User: The target is an endonuclease from a Caldilineaceae bacterium, possibly just one domain of it. Where does this 67-residue minibinder sit on it?

Target: MTYQMQVQLSKGEEAERQLDHHFADRFLIAPATRLEQRQGIDRIFTKRDTSRNYTIEYKTDWTAGRTGNAFIETVSVDSMNVLGWVYTSLAQWLIYFVPARQQLFIVRVETVRARVEEWIERFGPEKAIPNDGYFTWGVPVPLAEFEKCCQKIEQIA

Starting binder: MPRNFTALEVTVILGEYLQSGGRDPRISEDIIRDVMRQIRESPRLSERLDRIYGRNPLYRRLRRRFR

Predicted complex (target, then binder):
């Protein structure tokens, strides 16, 4: 009897696989090292036609289709005082995936960081999202506003 | 002369200070004093940061100390 033990991928891992497949025709995609991952870098993209490298953070938002908002995380783990990715990420680019819309928001991390204080003022206060033993805090930014600072919007087929 | 930080800098400096338990060697007594003064002088920053960090014992000590 041949038995294949199916490894159930987490929703996050499946989303990242979808993103990898979407970009694979344009980029060679490598997972970031453990050091880079601690710095908010999930992937290294190498453009196939120029060999230029880019550091990428993937974010998947499962609720933005329903809420109409991107969640710009300012505190990751409040019980441990861990600042959110908007402040700490060293990636050059953010790919913000909204699966309910099959839509990608592609934006420079530094551009999002430069806007966050304005967004807190306009769309705050930050909301606390409960987890097991801690809260994640973020400002809900309407997707139409988030889009205005994005380099590109793409659809996953 | 007191140092003035942007709201972004206040948020990051405070967050890193709290994460280190007040033991970040890059954040001097003078730096955290100026950060806490700016929080005190801004009702908006005070309200925001008290909401996020109000249960944090170190943050509460800083607010009391630099009241």
């Amino acid at each position: 009897m041949t038995y294949q033990m199916q490894v159930q991928l987490s929703k996050g891992e499946e989303a990242e696989r979808q993103l990898d497949h979407h970009f694979a025709d344009r980029f060679l995609i490598a997972p970031a090292t453990r050091l880079e991952q601690r710095q908010g870098i999930d992937r290294i993209f190498t453009k196939r036609d120029t060999s230029r490298n880019y550091t990428i953070e993937y974010k998947t938002d499962w609720t933005a289709g329903r809420t109409g908002n991107a969640f710009i995380e300012t505190v990751s783990v409040d019980s441990m005082n861990v600042l959110g990715w908007v402040y700490t990420s060293l990636a050059q680019w953010l790919i913000y995936f909204v699966p309910a819309r099959q839509q990608l928001f592609i934006v420079r991390v530094e551009t999002v960081r430069a806007r966050v204080e304005e967004w807190i003022e306009r769309f705050g206060p930050e909301k606390a999202i409960p987890n097991d033993g801690y809260f994640t805090w973020g400002v809900p930014v309407p997707l139409a506003e988030f889009e205005k600072c994005c380099q590109k919007i793409e659809q996953i087929a | 002369m007191p140092r003035n930080f942007t709201a972004l800098e206040v948020t990051v400096i405070l967050g890193e200070y709290l994460q280190s338990g007040g033991r970040d060697p890059r954040i001097s007594e003078d730096i955290i004093r100026d950060v806490m003064r700016q929080i005190r002088e801004s009702p908006r920053l005070s309200e925001r940061l008290d909401r996020i960090y109000g249960r944090n014992p170190l943050y509460r000590r800083l607010r009391r100390r630099f009241r």

Reply: The target site includes Asn81, the aromatic Tyr87 and Trp137, and the acidic Glu117, Glu121 and Glu126. The binder meets it mainly through helices 1 and 3. All structures and binding effects here are computed, and would need experiments to confirm them. Each swap changes the binder, and its contact partners belong to the target. Each variant is compared with the baseline, the best design so far.

User: What happens with Val12→Thr, Gly15→Pro, Arg44→Phe and Arg48→His?

Reply: Val12 rests on Tyr87, Gly15 grazes Asn81 and Leu83, and the arginines pair with Glu121 and Glu126, respectively. The variant ranks far lower, with no reliable placement. Proline may distort helix 1 while the salt bridges disappear, but the effects cannot be separated.

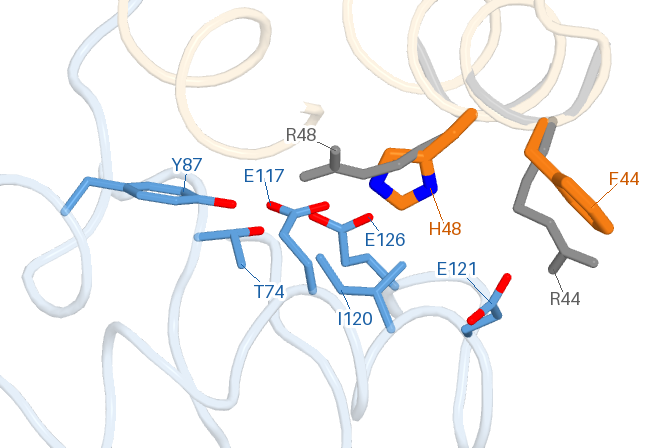
Arg48→His and Arg44→Phe are overlaid on the baseline pose near Tyr87, Glu121 and Glu126, with old side chains gray, new ones orange and target residues blue. Here and below, any dashes link polar atoms that lie close in one sampled model; some don't hold up in repeat predictions, and the text doesn't count them.

User: And Thr11→Ser?

Reply: Thr11, in helix 1, lies against Tyr87. Predicted affinity decreases sharply. Serine still touches the ring and adds a hydrogen bond to Glu117, so the contacts don't explain the loss. Threonine's methyl group may improve the fit.

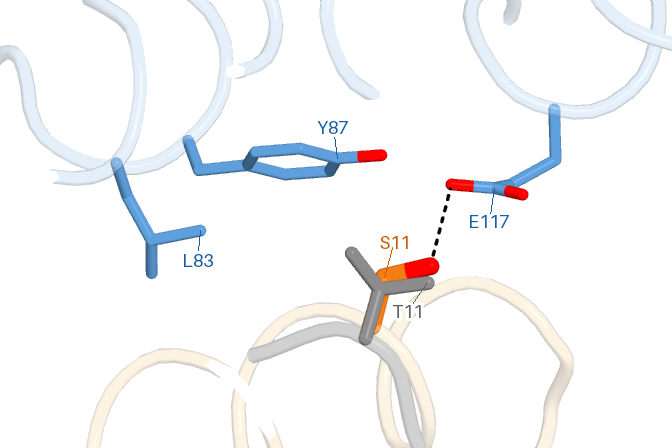
Thr11→Ser is shown with target Leu83, Tyr87 and Glu117.

User: What about Gln19→Arg?

Reply: Gln19, further along helix 1, contacts Asn81 and Val82. Predicted affinity increases, and Arg19 joins the baseline. It retains only the Asn81 contact, so packing offers no clear explanation. Extra positive charge might suit the acidic site.

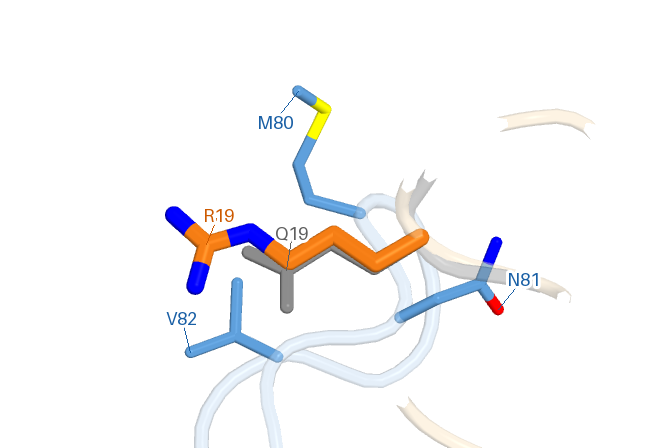
Gln19→Arg appears beside target Met80, Asn81 and Val82.

User: How does Gly54→Arg fare?

Reply: Gly54 sits in a loop with no lasting target contact. The rank is about the same, and the baseline keeps glycine. Arginine only brushes Trp137, probably too lightly to matter.

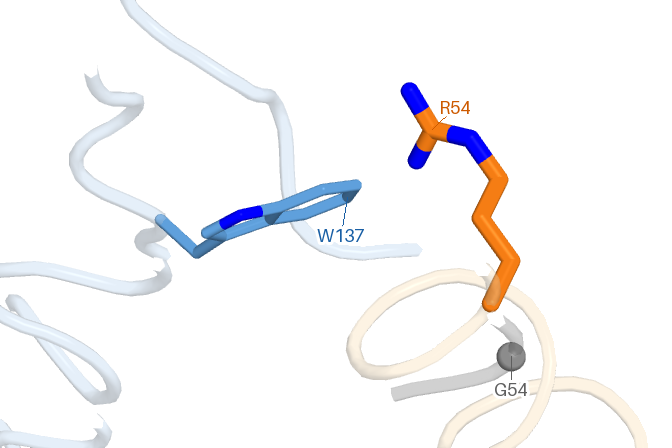
Gly54→Arg is drawn near target Trp137.

User: And Asn56→Phe?

Reply: Asn56 hydrogen-bonds to Asn81 from a loop. The calculation strongly disfavors the swap and finds no dependable pose. Phenylalanine is bulkier and lacks the amide, suggesting that this spot needs a compact polar partner.

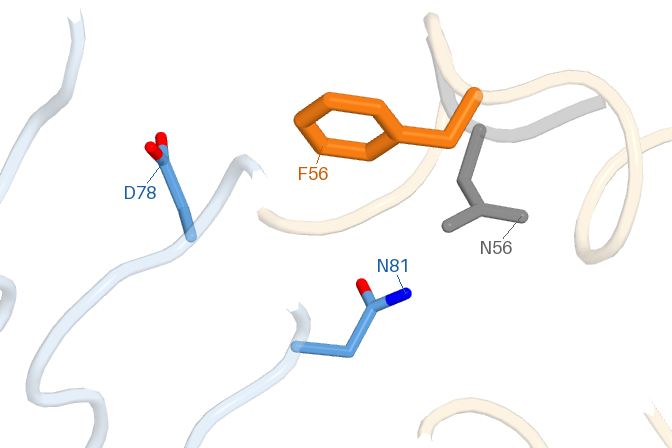
Asn56→Phe is overlaid on the baseline pose near target Asp78 and Asn81.

User: What does Arg48→His do alone?

Reply: From helix 3, Arg48 forms salt bridges with Glu117 and Glu126, hydrogen-bonds to Tyr87 and leans on Ile120. The variant ranks far worse, and its position is uncertain. Histidine, shorter and mostly neutral, probably cannot span that network.

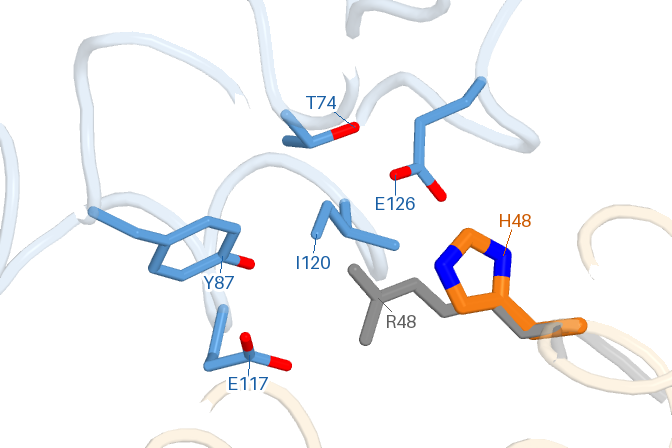
Arg48→His is overlaid on the baseline pose among target Tyr87, Glu117, Ile120 and Glu126.

User: Take Ala7→Gly, Arg19→Asn, Arg44→Glu and Ile52→Asp together.

Reply: The old residues touch Glu117, Asn81, Glu121 and Trp137, respectively. Predicted affinity decreases greatly, with no trustworthy pose. New carboxylates near an acidic surface plausibly cause repulsion, and glycine may loosen helix 1.

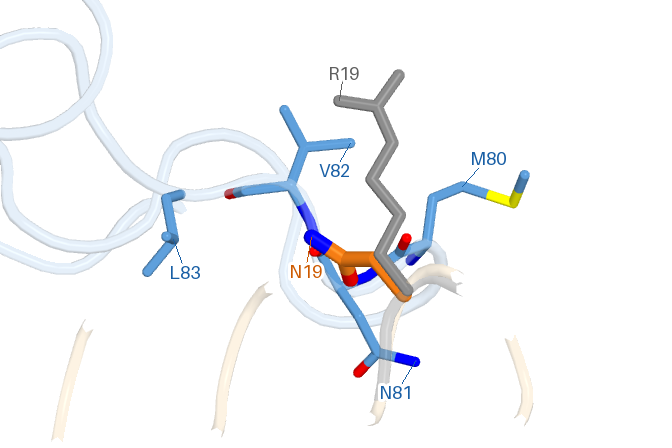
Arg19→Asn is overlaid on the baseline pose beside target Met80, Asn81 and Val82.

User: What about Val12→Ala?

Reply: Val12, in helix 1, presses against Tyr87. This variant ranks much lower and has no settled placement. Removing two methyl groups likely leaves the aromatic ring poorly covered.

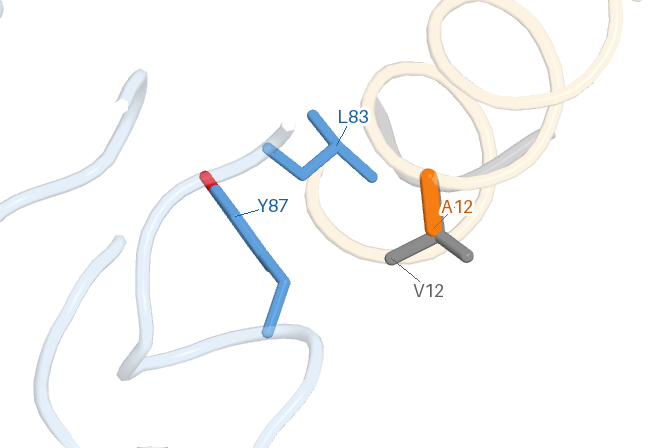
Val12→Ala is shown with target Leu83 and Tyr87.

User: And Arg26→Gly?

Reply: Arg26 is a loop residue without a steady target partner. Predicted affinity is essentially unchanged, so the baseline stays. Glycine has no partner either. Binder Arg48 loses its salt bridge to Glu117, which suggests that this particular pairing is dispensable.

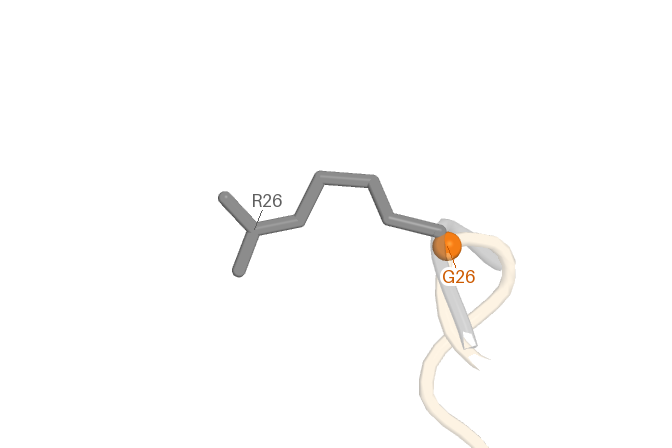
Arg26→Gly is shown with no target residue close enough to draw.

User: How about Leu8→Phe, Glu16→Gln, Ile52→Phe and Arg65→Leu?

Reply: Leu8 contacts Tyr87 and Arg113, Glu16 skims Leu83, and Ile52 meets Trp137. Arg65, in helix 4, has no regular partner. The calculation heavily disfavors the set, leaving its contacts unresolved. A ring at position 52 may crowd the interface, though that swap isn't isolated.

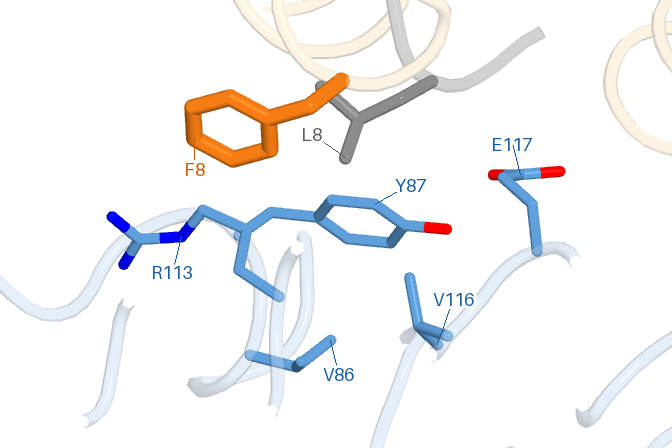
Leu8→Phe appears among target Tyr87, Arg113, Val116 and Glu117.

User: What comes of Val12→Leu, Gly15→Ala, Glu16→Arg and Ile52→Arg?

Reply: Val12 and Ile52 sit against Tyr87 and Trp137, while Gly15 and Glu16 both lightly touch Leu83. The variant ranks far worse, without a convincing pose. Every replacement is larger, so crowding is a reasonable guess.

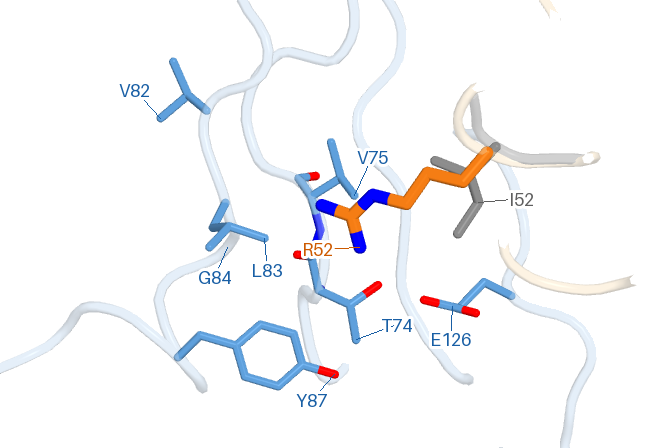
Ile52→Arg is overlaid on the baseline pose near target Val75, Leu83, Tyr87 and Glu126.

User: And Leu18→Gln?

Reply: Leu18, in helix 1, nestles against Asn81 and shares a backbone hydrogen bond with it. Predicted affinity decreases steeply, and no reliable complex emerges. Glutamine has the same backbone groups, so the loss of leucine's nonpolar shape is the likelier cause.

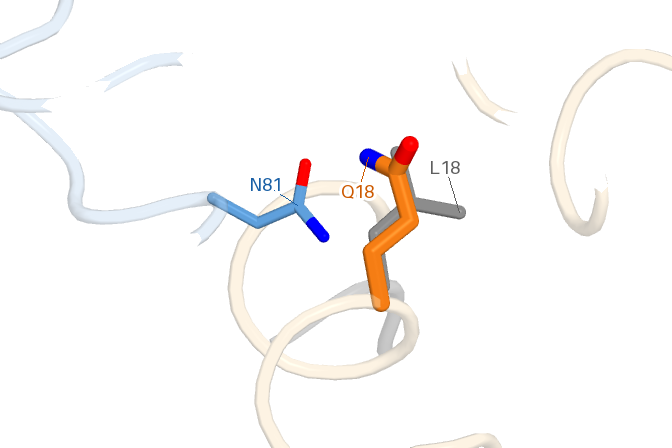
Leu18→Gln is overlaid on the baseline pose beside target Asn81.

User: Consider Leu18→Glu, Arg19→Tyr, Arg48→Lys and Ile52→Thr.

Reply: Leu18 and Arg19 contact Asn81, Arg48 reaches Tyr87, Glu117, Ile120 and Glu126, and Ile52 touches Trp137. This combination ranks far lower and cannot be placed with confidence. Lysine keeps the charge but not arginine's hydrogen-bonding geometry, and positions 18 and 52 become more polar. Any of these changes could contribute.

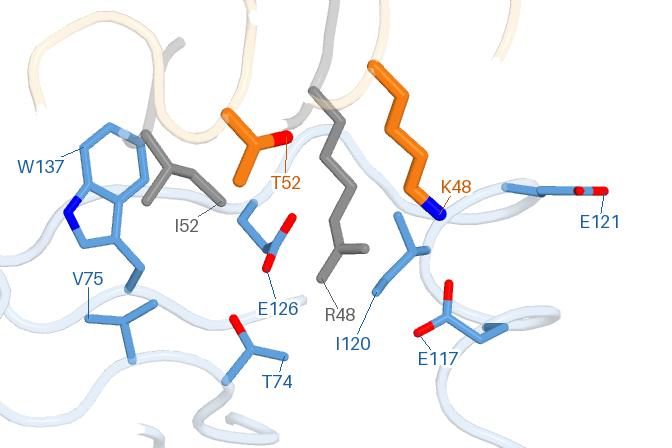
Arg48→Lys and Ile52→Thr are overlaid on the baseline pose near target Glu117, Ile120, Glu126 and Trp137.

User: What does Arg44→Gln do?

Reply: Arg44, in helix 3, forms a salt bridge with Glu121. The variant ranks lower. Glutamine makes no steady contact, and binder Arg51 loses Trp137 while Arg19 picks up Val82. The missing charge pair is the likely cost.

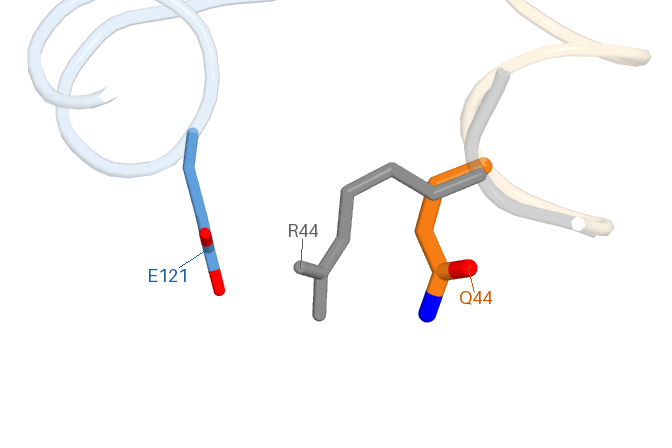
Arg44→Gln is drawn with target Glu121.

User: And Leu8→Phe, Leu18→Thr, Arg44→Leu and Tyr53→Phe?

Reply: Leu8 touches Tyr87 and Arg113, Leu18 holds Asn81, Arg44 pairs with Glu121, and Tyr53 grazes Val75, Asn81 and Leu83. The set is strongly disfavored by the calculation. Phe8 adds Val116 and a backbone hydrogen bond with Glu117, and Phe53 settles on Leu83. Binder Ile52 gains Val75 and Arg55 pairs with Asp78. However, Thr18 hardly reaches Asn81, Leu44 loses Glu121 and Arg48 loses Glu117. The losses at 18 and 44 may outweigh the added contacts.

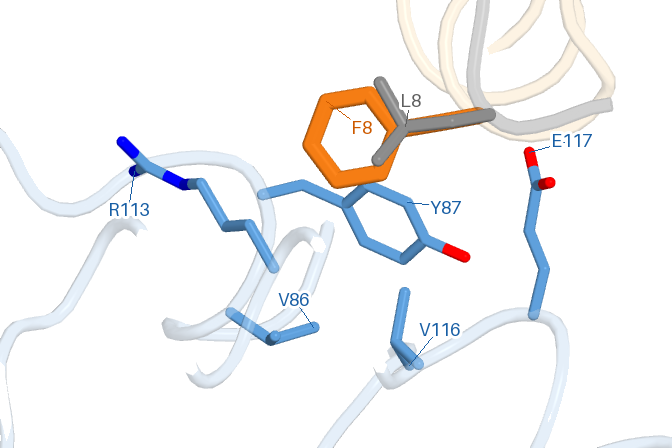
Leu8→Phe is shown against target Tyr87, Arg113, Val116 and Glu117.

User: What about Ala7→Leu, Val12→Ile, Leu18→Phe and Ile52→Thr?

Reply: The original residues meet Glu117, Tyr87, Asn81 and Trp137, in that order. Predicted affinity decreases markedly, and the pose is undetermined. Helix 1 may not accommodate the added bulk, or threonine may cover Trp137 poorly.

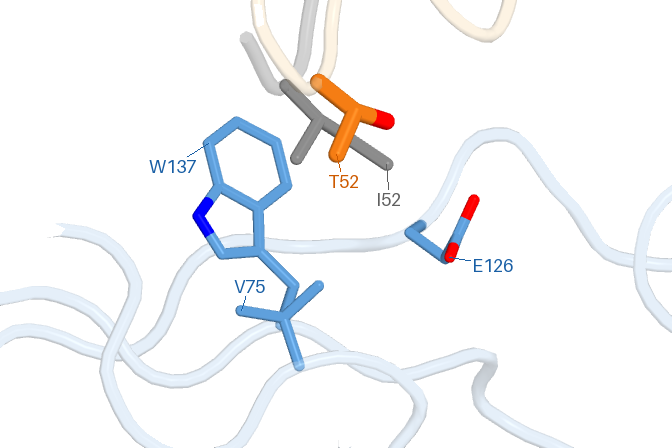
Ile52→Thr is overlaid on the baseline pose near target Val75, Glu126 and Trp137.

User: How do Arg19→Ser, Arg44→Gly, Arg51→Lys and Tyr53→His fare?

Reply: Arg19 contacts Asn81, Arg44 pairs with Glu121, and Tyr53 skims the patch around Leu83. Arg51 lies on Pro125 and Trp137 and hydrogen-bonds to the Glu126 backbone. The variant ranks much worse, with no credible placement. Replacing these arginines probably sacrifices reach and charge, and glycine may weaken helix 3.

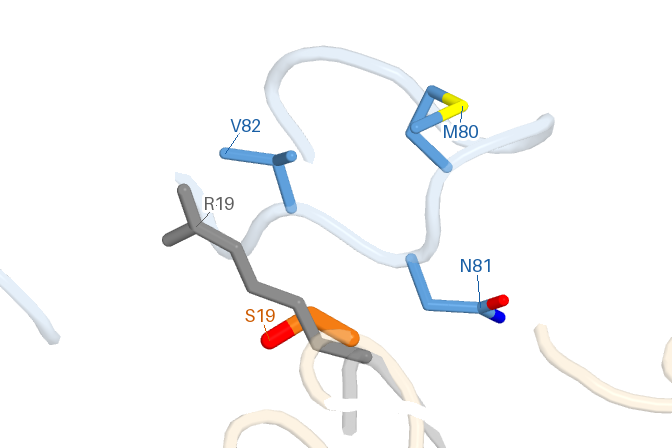
Arg19→Ser appears with target Met80, Asn81 and Val82.

User: And Leu8→Phe, Glu16→Gln, Gln38→Asn and Gly54→Arg?

Reply: Leu8 rests on Tyr87 and Arg113, and Glu16 brushes Leu83. Neither Gly54 nor Gln38, in helix 2, has a steady partner. This variant ranks higher, and all four swaps enter the baseline. Phe8 keeps leucine's partners and extends to Val116 and Glu117. Gln16 and Asn38 make no lasting contact, and Arg54 grazes Phe135 and Trp137. Binder Arg19 also gains packing with Val82, and Arg48 with Glu126. The broader ring plausibly fills its patch better, but no variant isolates it, and it also appears in two strongly disfavored sets.

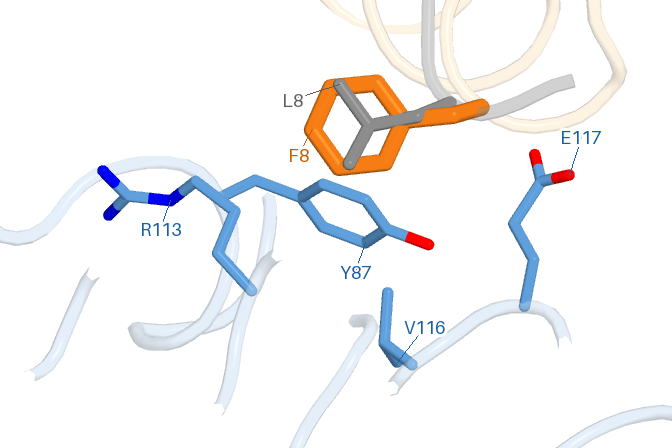
Leu8→Phe is drawn beside target Tyr87, Arg113, Val116 and Glu117.

User: What happens with Val12→Asn, Leu18→Val, Arg48→Leu and Asn56→Tyr?

Reply: Val12 touches Tyr87, Leu18 and Asn56 engage Asn81, and Arg48 now lies against Ile120 while pairing with Glu126. Predicted affinity decreases sharply, with no dependable pose, so the baseline stands. Each position is also sensitive to a single swap, so several losses probably combine.

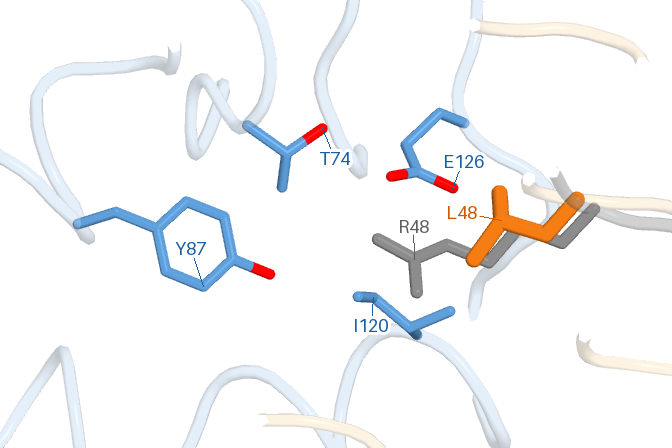
Arg48→Leu is overlaid on the baseline pose among target Tyr87, Ile120 and Glu126.

User: Which design ranks best overall?

Reply: The one carrying Leu8→Phe, Glu16→Gln, Gln19→Arg, Gln38→Asn and Gly54→Arg. It ranks far higher than the start and has a confidently modelled interface, in which Arg19 also hydrogen-bonds to the backbone of target Met80.

Its sequence: MPRNFTAFEVTVILGQYLRSGGRDPRISEDIIRDVMRNIRESPRLSERLDRIYRRNPLYRRLRRRFR

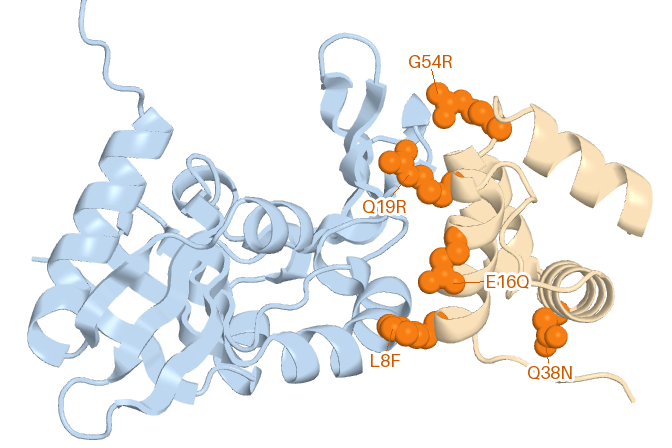
The whole final complex shows the target in pale blue and the binder in pale orange, with side chains that differ from the start as orange spheres.

User: So what does this target want from a binder?

Reply: The predictions favor closely fitted packing on the target's aromatic rings: Thr11 and Val12 against Tyr87, and Ile52 with Arg51 against Trp137. An aromatic Phe8 extends the first patch toward Val116, although the evidence for positions 8, 51 and 52 comes only from combined swaps.

Around target Asn81, they favor nonpolar Leu18, a small hydrogen-bonding Asn56 and a long, positive Arg19. Along the acidic edge, they favor arginines on helix 3, with Arg44 facing Glu121 and Arg48 facing Glu126.

They disfavor trimming binder positions 11 or 12, making 18 polar, putting a ring at 56, or giving up arginine at 44 or 48. Sets that place acidic residues at the interface or replace Ile52 also rank far lower, and added contacts elsewhere do not reliably make up for disturbing these positions.